Researcher: The target is a DUF1918 domain-containing protein: MEAVELKQTIQLAVGDTLVSATGSVYEITKLARVGRGIRVHYVTEAGHAGRFTAAPDAVTRVRRSGSLQAA

The starting binder is an antibody Fv: VH: QVQLQQSGPRLVRPSQTLSLTCAISGDSISLLFAAWSWIRQSPSRGLEWLGRTYYLSRWYNDYAVSVKSRITVNPDTSRNQFTLQLNSVTPEDTALYYCARVELEFPSMDPTPVDYWGQGTLVTVSS VL: QSALTQPASVSGSPGQSITISCTGTSSDIGGHNYVNWYQQHPDKAPKVLLYEVSKRPSGVSSRFSGSKSGNTASLTISGLQAEDQADYHCSSYASDGSLVFGGGTKLTVL

Here is the predicted structure of the unmutated complex.
């Protein structure tokens, strides 16, 4: 079981890694405000880039990391 | 661990609105990519998905075509719960109703298996 | 969106292997690997038995296995035991994202 913490979208930072329920990981590469939402850009382990827009108070699972400062 | 606790009346008269509540513990209703769902079970139709609500940029709803004109699923973030409202019920809506959680796999938004189920509420629709 | 087709009932004796089929279309079973199986004992909620065609959650016996070919998924139970007597449901997702279930199969262990 991977160590995760819960963060709201507004608390995310570039370099954070999102973790899905099935264990897929998404490294955040860019964050931008879009209206009342936050556009989250990411790259998967396979190198595919993507994005989604989430409300600032939506809750995410984030991998705990010893090498990067959390937001 | 996530637990889903259902509440609501077990007898509803025809033409009235069926209302059920599902309280969530061990997880936030605002969890990104979690779909909070209602599924019912009857001898004639087996398991039947009714609809869901989920939070991304805003709250979204998806409803089964068979009930889309009569159903509403609403989140209540302050109480960490969600509700089912099914209007204009008939005896064919008699069923065992479950709330459930399904996580949506990103980025396709394809759902994972239904990993948490409420305890079930048998609702009888009769006069 | 079409319901998935399962046999209404199957039976077997302890120690035997049985297989339950689940047939859909190219837009659900045939279109992707989001095919799940649930076991349901009387008066209990369903619980996940297999997901993504053949994956077992922690705690599920290796006697349960899954596969698919074309538009048909299969659940196989080897070494049948009395406690396997239950209803079995398959599910998948239609192209519009809706969750679809089979009609359910009652397994009787003789």
């Amino acid at each position: 079981m991977e160590a995760v913490e819960l963060k709201q979208t507004i608390q995310l930072a570039v370099g954070d890694t999102l973790v899905s329920a099935t264990g897929s990981v998404y490294e955040i590469t860019k964050l931008a405000r879009v209206g009342r939402g936050i556009r989250v850009h990411y790259v998967t382990e396979a190198g595919h880039a993507g994005r989604f827009t989430a409300a600032p108070d939506a809750v995410t699972r984030v991998r705990r990391s010893g090498s990067l400062q959390a937001a | 661990q996530v637990q889903l606790q259902q509440s609501g009346p077990r007898l509803v008269r025809p033409s009235q609105t069926l209302s059920l509540t599902c309280a969530i513990s061990g997880d936030s209703i605002s969890l990104l990519f979690a779909a909070w769902s209602w599924i019912r079970q009857s001898p004639s139709r087996g398991l039947e998905w009714l609809g869901r609500t989920y939070y991304l940029s805003r709250w979204y709803n998806d409803y089964a075509v068979s009930v889309k004109s009569r159903i509403t699923v609403n989140p209540d973030t302050s109480r960490n719960q969600f509700t089912l409202q099914l209007n204009s019920v008939t005896p064919e809506d008699t069923a065992l109703y479950y709330c459930a959680r399904v996580e949506l796999e990103f980025p396709s938004m394809d759902p994972t298996p239904v990993d948490y189920w409420g305890q079930g509420t048998l609702v009888t629709v009769s006069s | 969106q079409s319901a998935l087709t399962q046999p209404a009932s199957v039976s077997g004796s302890p120690g035997q292997s049985i297989t339950i089929s689940c047939t859909g279309t190219s837009s659900d079973i045939g279109g992707h690997n989001y095919v799940n199986w649930y076991q349901q004992h009387p008066d209990k909620a369903p619980k996940v038995l297999l997901y993504e065609v053949s994956k077992r959650p922690s705690g599920v016996s290796s006697r349960f296995s899954g596969s698919k070919s074309g538009n048909t998924a299969s659940l196989t139970i080897s070494g049948l035991q009395a406690e396997d007597q239950a209803d079995y449901h398959c599910s998948s997702y239609a192209s519009d994202g809706s969750l679809v279930f089979g009609g359910g199969t009652k397994l009787t262990v003789l």

Where do they meet?

Modeller: Heavy CDR1 and CDR2 lie along target F52 to R61, while heavy CDR3 reaches target A21 and an aromatic patch of Y26, Y42 and F52. Binder residues are marked heavy or light and numbered sequentially along each chain. All structures and binding changes here are computed predictions, not measurements.

Researcher: Assess whether mutating heavy S to N at position 57, E to K at 103 and E to D at 105 damages binding.

Modeller: It does; predicted binding suffers, so the starting design stays. Heavy N57 only grazes target T53, where serine packed, and heavy K103 loses glutamate's hydrogen bond to the target A21 backbone. A new hydrogen bond from heavy D105 to target T22 apparently cannot compensate.

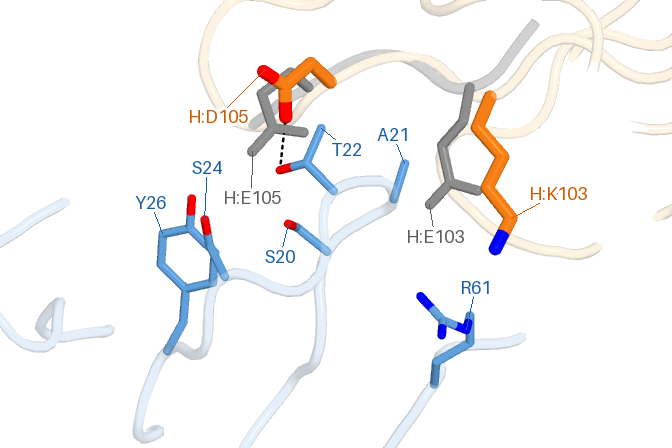
Heavy E to K at 103 and E to D at 105 near target A21, T22 and R61, with old side chains gray, new ones orange and target residues blue. In every panel, a dashed line is a polar contact in that particular model; a bond that most other predictions lack is treated as absent in the text.

Researcher: Explain what heavy S to D at position 30 and L to R at 56 do to binding.

Modeller: They greatly impair predicted binding and are dropped. The original residues make backbone hydrogen bonds to target V59 and A55, respectively. Added charges may disturb those close approaches, but the variant cannot be placed reliably.

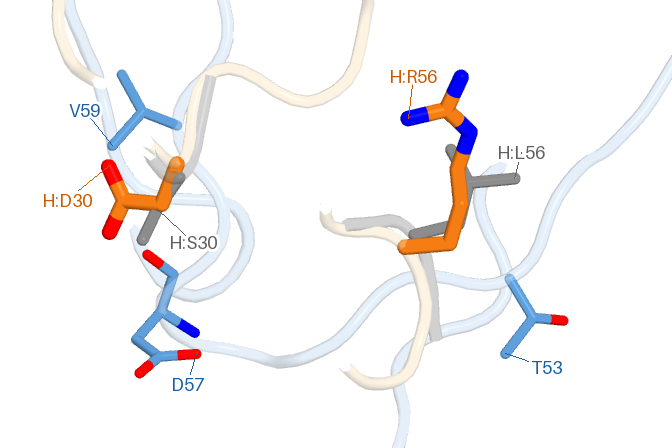
Heavy S to D at 30 and L to R at 56 near target T53, D57 and V59.

Researcher: Do heavy S to T at position 30, R to Q at 101 and E to Q at 103, with light G to S at 31, improve or spoil binding?

Modeller: They are predicted to improve it, giving the best design so far. Heavy Q101 removes a positive charge near target R61, plausibly easing repulsion. Heavy T30 keeps the backbone bond to target V59, heavy Q103 rests against target A21 without the former hydrogen bond, and light 31 still makes no lasting contact. No single mutation can take the credit.

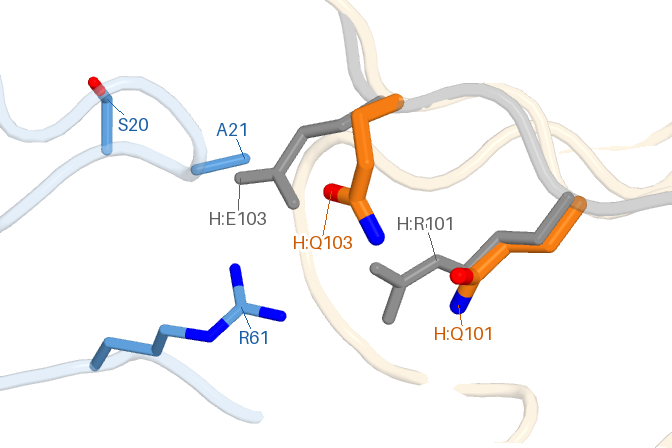
Heavy E to Q at 103 and R to Q at 101 near target S20, A21 and R61.

Researcher: Is binding lower or higher after heavy F to M at position 33, Y to D at 55, L to N at 56 and F to G at 106?

Modeller: Much lower in the prediction, with no dependable pose. This step removes rings that cover the target's aromatic patch and A55, D57 and A58, probably sacrificing buried surface. Heavy D55 might also repel target D57.

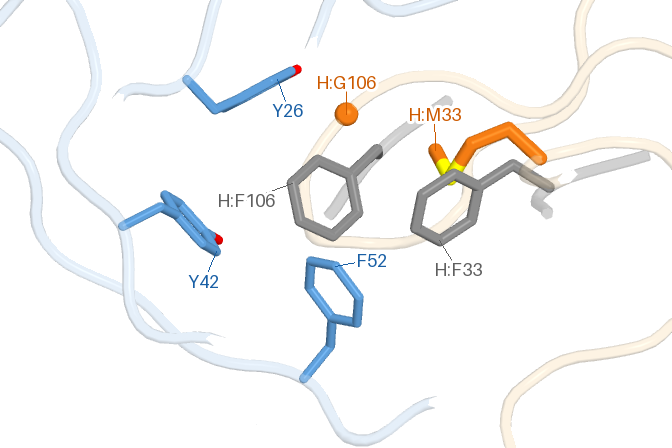
Heavy F to G at 106 and F to M at 33, overlaid on the earlier pose beside target Y26, Y42 and F52.

Researcher: Which direction does binding move with heavy L to S at position 56 and E to D at 105?

Modeller: Downward, as modelled. Both positions keep their hydrogen bonds, to target A55 and T22 respectively. Heavy S57 loses its packing against target T53, but other contacts appear, so the cause is unclear.

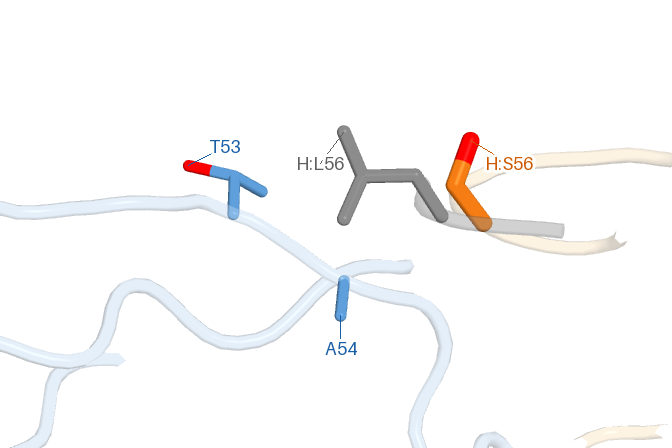
Heavy L to S at 56 near target T53 and A54.

Researcher: How does binding shift, if at all, with heavy L to M at position 31, L to R at 32 and Y to W at 55?

Modeller: Predicted binding shifts sharply downward, and the pose becomes uncertain. Heavy L32 nestles among target F52, A54 and T60, a largely nonpolar spot that probably suits arginine poorly. The other mutations could disturb packing along target A55 to R61.

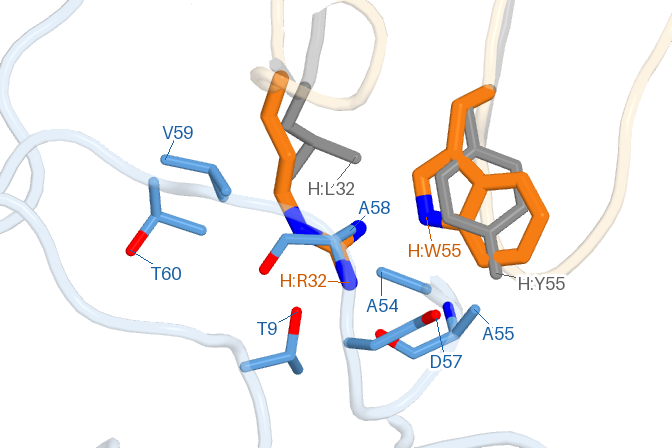
Heavy L to R at 32 and Y to W at 55, overlaid on the earlier pose beside target A54, D57 and T60.

Researcher: Assess whether heavy F to P at position 33, Y to F at 55 and E to D at 105 damage binding.

Modeller: They do; computed binding suffers badly, and no convincing arrangement emerges. Proline takes away the aromatic ring resting on target F52 and may distort the loop, while heavy F55 lacks the hydroxyl that can bond to target D57.

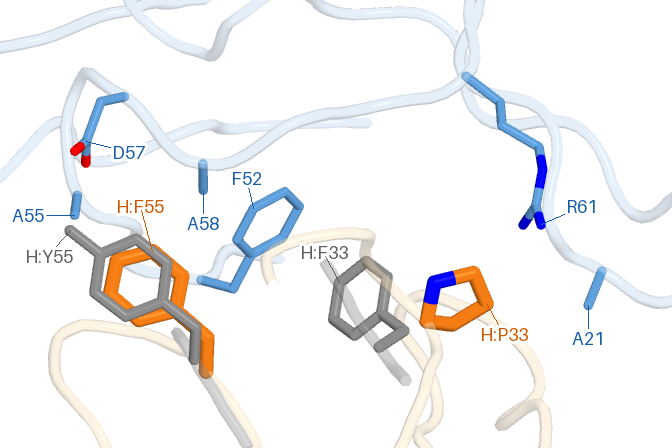
Heavy Y to F at 55 and F to P at 33, overlaid on the earlier pose beside target F52 and D57.

Researcher: Explain what heavy L to T at position 31 and Y to Q at 55 do.

Modeller: They severely impair expected binding. The leucine lies against target V59 and R61, the tyrosine against target A55, D57 and A58. Smaller polar residues presumably cover these less well, though there is no trustworthy pose to inspect.

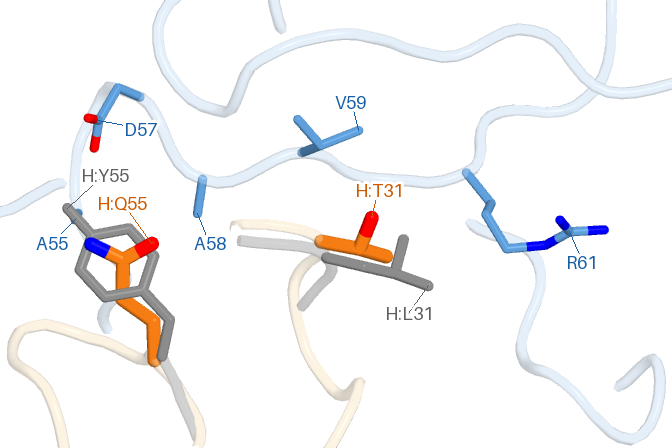
Heavy Y to Q at 55 and L to T at 31 near target D57, V59 and R61.

Researcher: Do heavy S to Y at position 28 and L to I at 31 tend to improve or spoil binding?

Modeller: They improve predicted binding, and both join the best design so far. Where serine only brushed target V59, heavy Y28 packs against it and target L6. Heavy I31 keeps target V59 and R61 and adds T60. Broader nonpolar contact is a plausible reason.

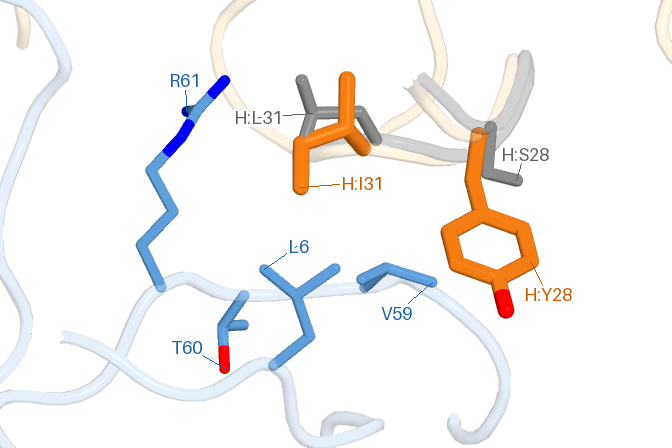
Heavy L to I at 31 and S to Y at 28 near target L6, V59, T60 and R61.

Researcher: Is binding lower or higher after heavy Y to G at position 28, F to I at 33 and F to T at 106?

Modeller: Far lower, by prediction, with the placement unresolved. The rings covering target L6, V59 and the aromatic patch are gone, and smaller residues probably cannot fill the space.

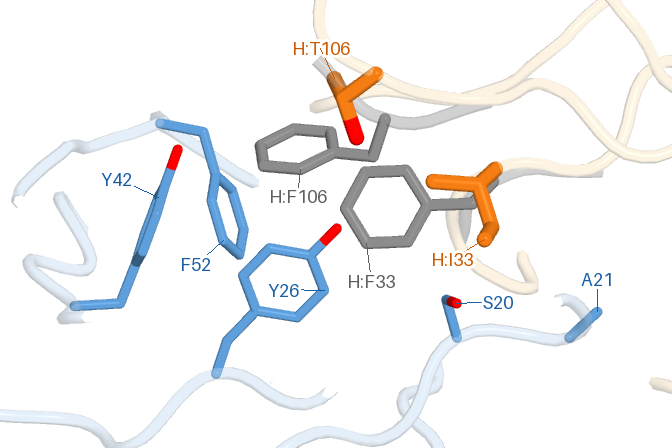
Heavy F to T at 106 and F to I at 33, overlaid on the earlier pose beside target Y26, Y42 and F52.

Researcher: Which way does binding move with heavy Y to S at position 28, T to S at 30, I to L at 31 and Q to D at 103?

Modeller: Steeply downward in the prediction, although heavy D103 gains a salt bridge to target R61. Heavy 30 and 31 keep their contacts, but heavy 28 loses target L6 and heavy S57 stops packing against target T53. Those losses may outweigh the new charge pair.

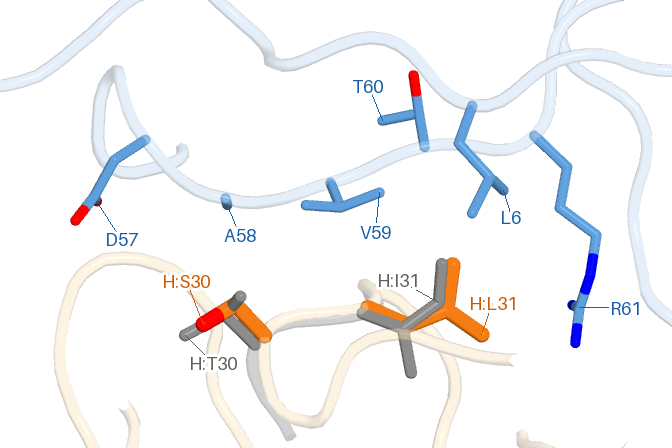
Heavy I to L at 31 and T to S at 30 near target V59, T60 and R61.

Researcher: How does binding shift, if at all, with heavy T to W at position 30, F to V at 33, S to E at 57 and F to L at 106?

Modeller: Predicted binding shifts far downward, with no reliable pose, so these mutations are dropped. Valine and leucine may cover the target's aromatic patch less well than rings, and the bulkier heavy W30 and E57 could strain the backbone bonds to target V59 and T53.

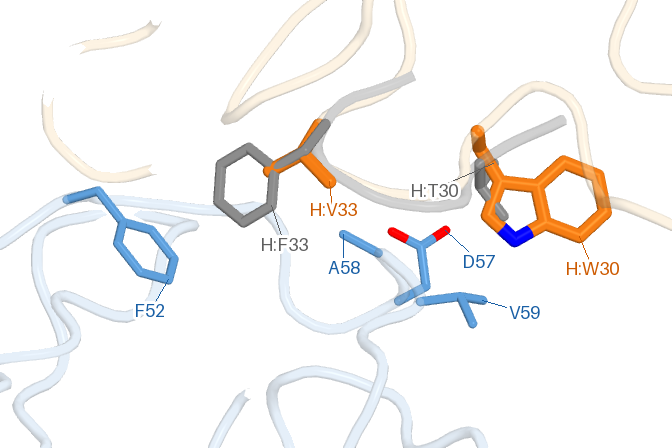
Heavy T to W at 30 and F to V at 33 near target F52 and V59.

Researcher: Assess whether heavy I to L at position 31, P to G at 107 and P to L at 113 damage binding.

Modeller: They don't; modelled binding improves, making this the best design so far. Heavy L31 gives up target T60, heavy G107 still skims target Y42, and heavy L113 just reaches target T22. Elsewhere, heavy F106 gains target L18 and light Y51 meets target T22. Removing the prolines may let heavy CDR3 settle better, though this step does not isolate that.

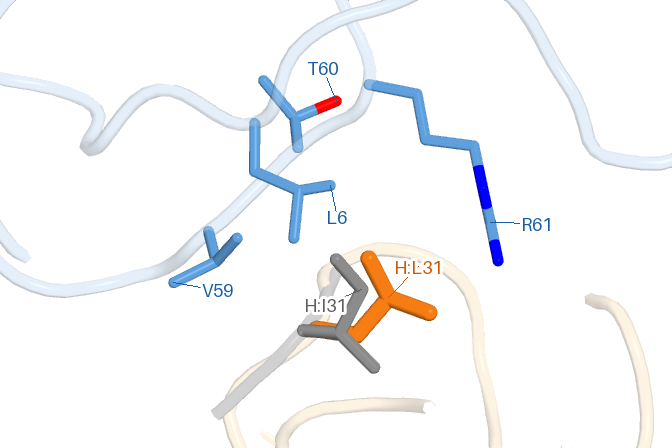
Heavy I to L at 31 near target L6, V59, T60 and R61.

Researcher: Explain what heavy L to F at position 32, Y to F at 55 and L to F at 113, with light E to D at 52, do to binding.

Modeller: They greatly impair predicted binding. Heavy F32 and F113 add packing against target V59 and T22, but heavy F55 loses the hydrogen bond to target D57, heavy S57 loses its backbone bond to target T53, and light D52 loses a faint contact with target T22. Extra packing seemingly cannot replace those bonds.

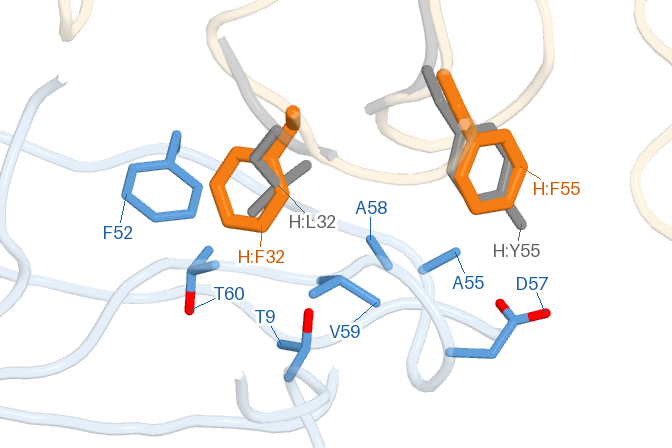
Heavy L to F at 32 and Y to F at 55 near target F52, D57 and V59.

Researcher: Do heavy L to W at position 31 and light Y to T at 51 tend to improve or spoil binding?

Modeller: They are predicted to spoil it badly. Heavy W31 adds target T60, while light T51 loses target T22. Either tryptophan's bulk or the missing tyrosine could be responsible.

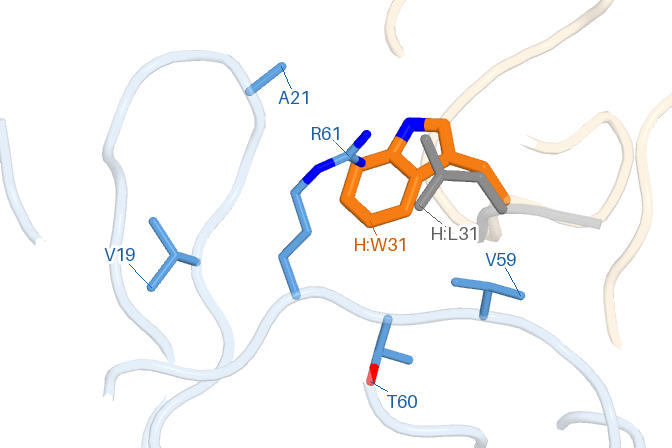
Heavy L to W at 31 near target V59, T60 and R61.

Researcher: Which design is best overall?

Modeller: The one with heavy Y28, T30, Q101, Q103, G107 and L113 and light S31, predicted to bind far better than the start, with a confident interface: VH: QVQLQQSGPRLVRPSQTLSLTCAISGDYITLLFAAWSWIRQSPSRGLEWLGRTYYLSRWYNDYAVSVKSRITVNPDTSRNQFTLQLNSVTPEDTALYYCAQVQLEFGSMDPTLVDYWGQGTLVTVSS VL: QSALTQPASVSGSPGQSITISCTGTSSDIGSHNYVNWYQQHPDKAPKVLLYEVSKRPSGVSSRFSGSKSGNTASLTISGLQAEDQADYHCSSYASDGSLVFGGGTKLTVL

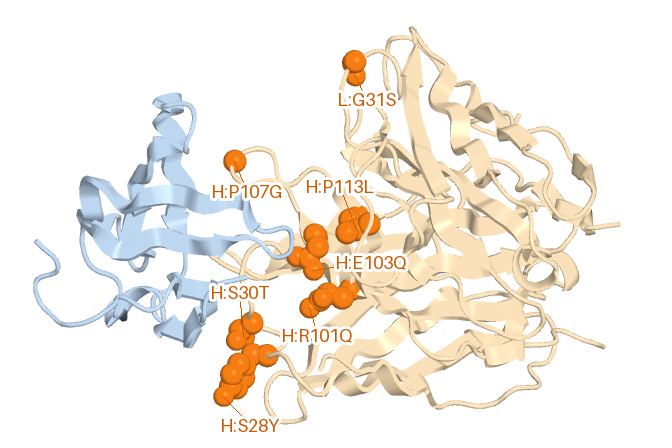
The final complex, target pale blue and binder pale orange, with side chains that differ from the start as orange spheres.

Researcher: What does this target want from a binder?

Modeller: The predictions favor backbone hydrogen bonds from heavy T30 and L32 to target V59, heavy L56 to target A55, and heavy S57 to target T53. Around these they favor leucine-sized side chains at heavy 31 and 32, phenylalanines at heavy 33 and 106 over the aromatic patch, and tyrosines at heavy 28, heavy 55 and light 51 for target L6, D57 and T22 respectively. Target R61 pairs with heavy D27, while heavy 101 and 103 are neutral. Since mutations come in groups, individual roles remain inferences, but the predictions disfavor stripping the rings, losing the heavy Y55 hydroxyl, or adding charge or bulk where the backbones pair.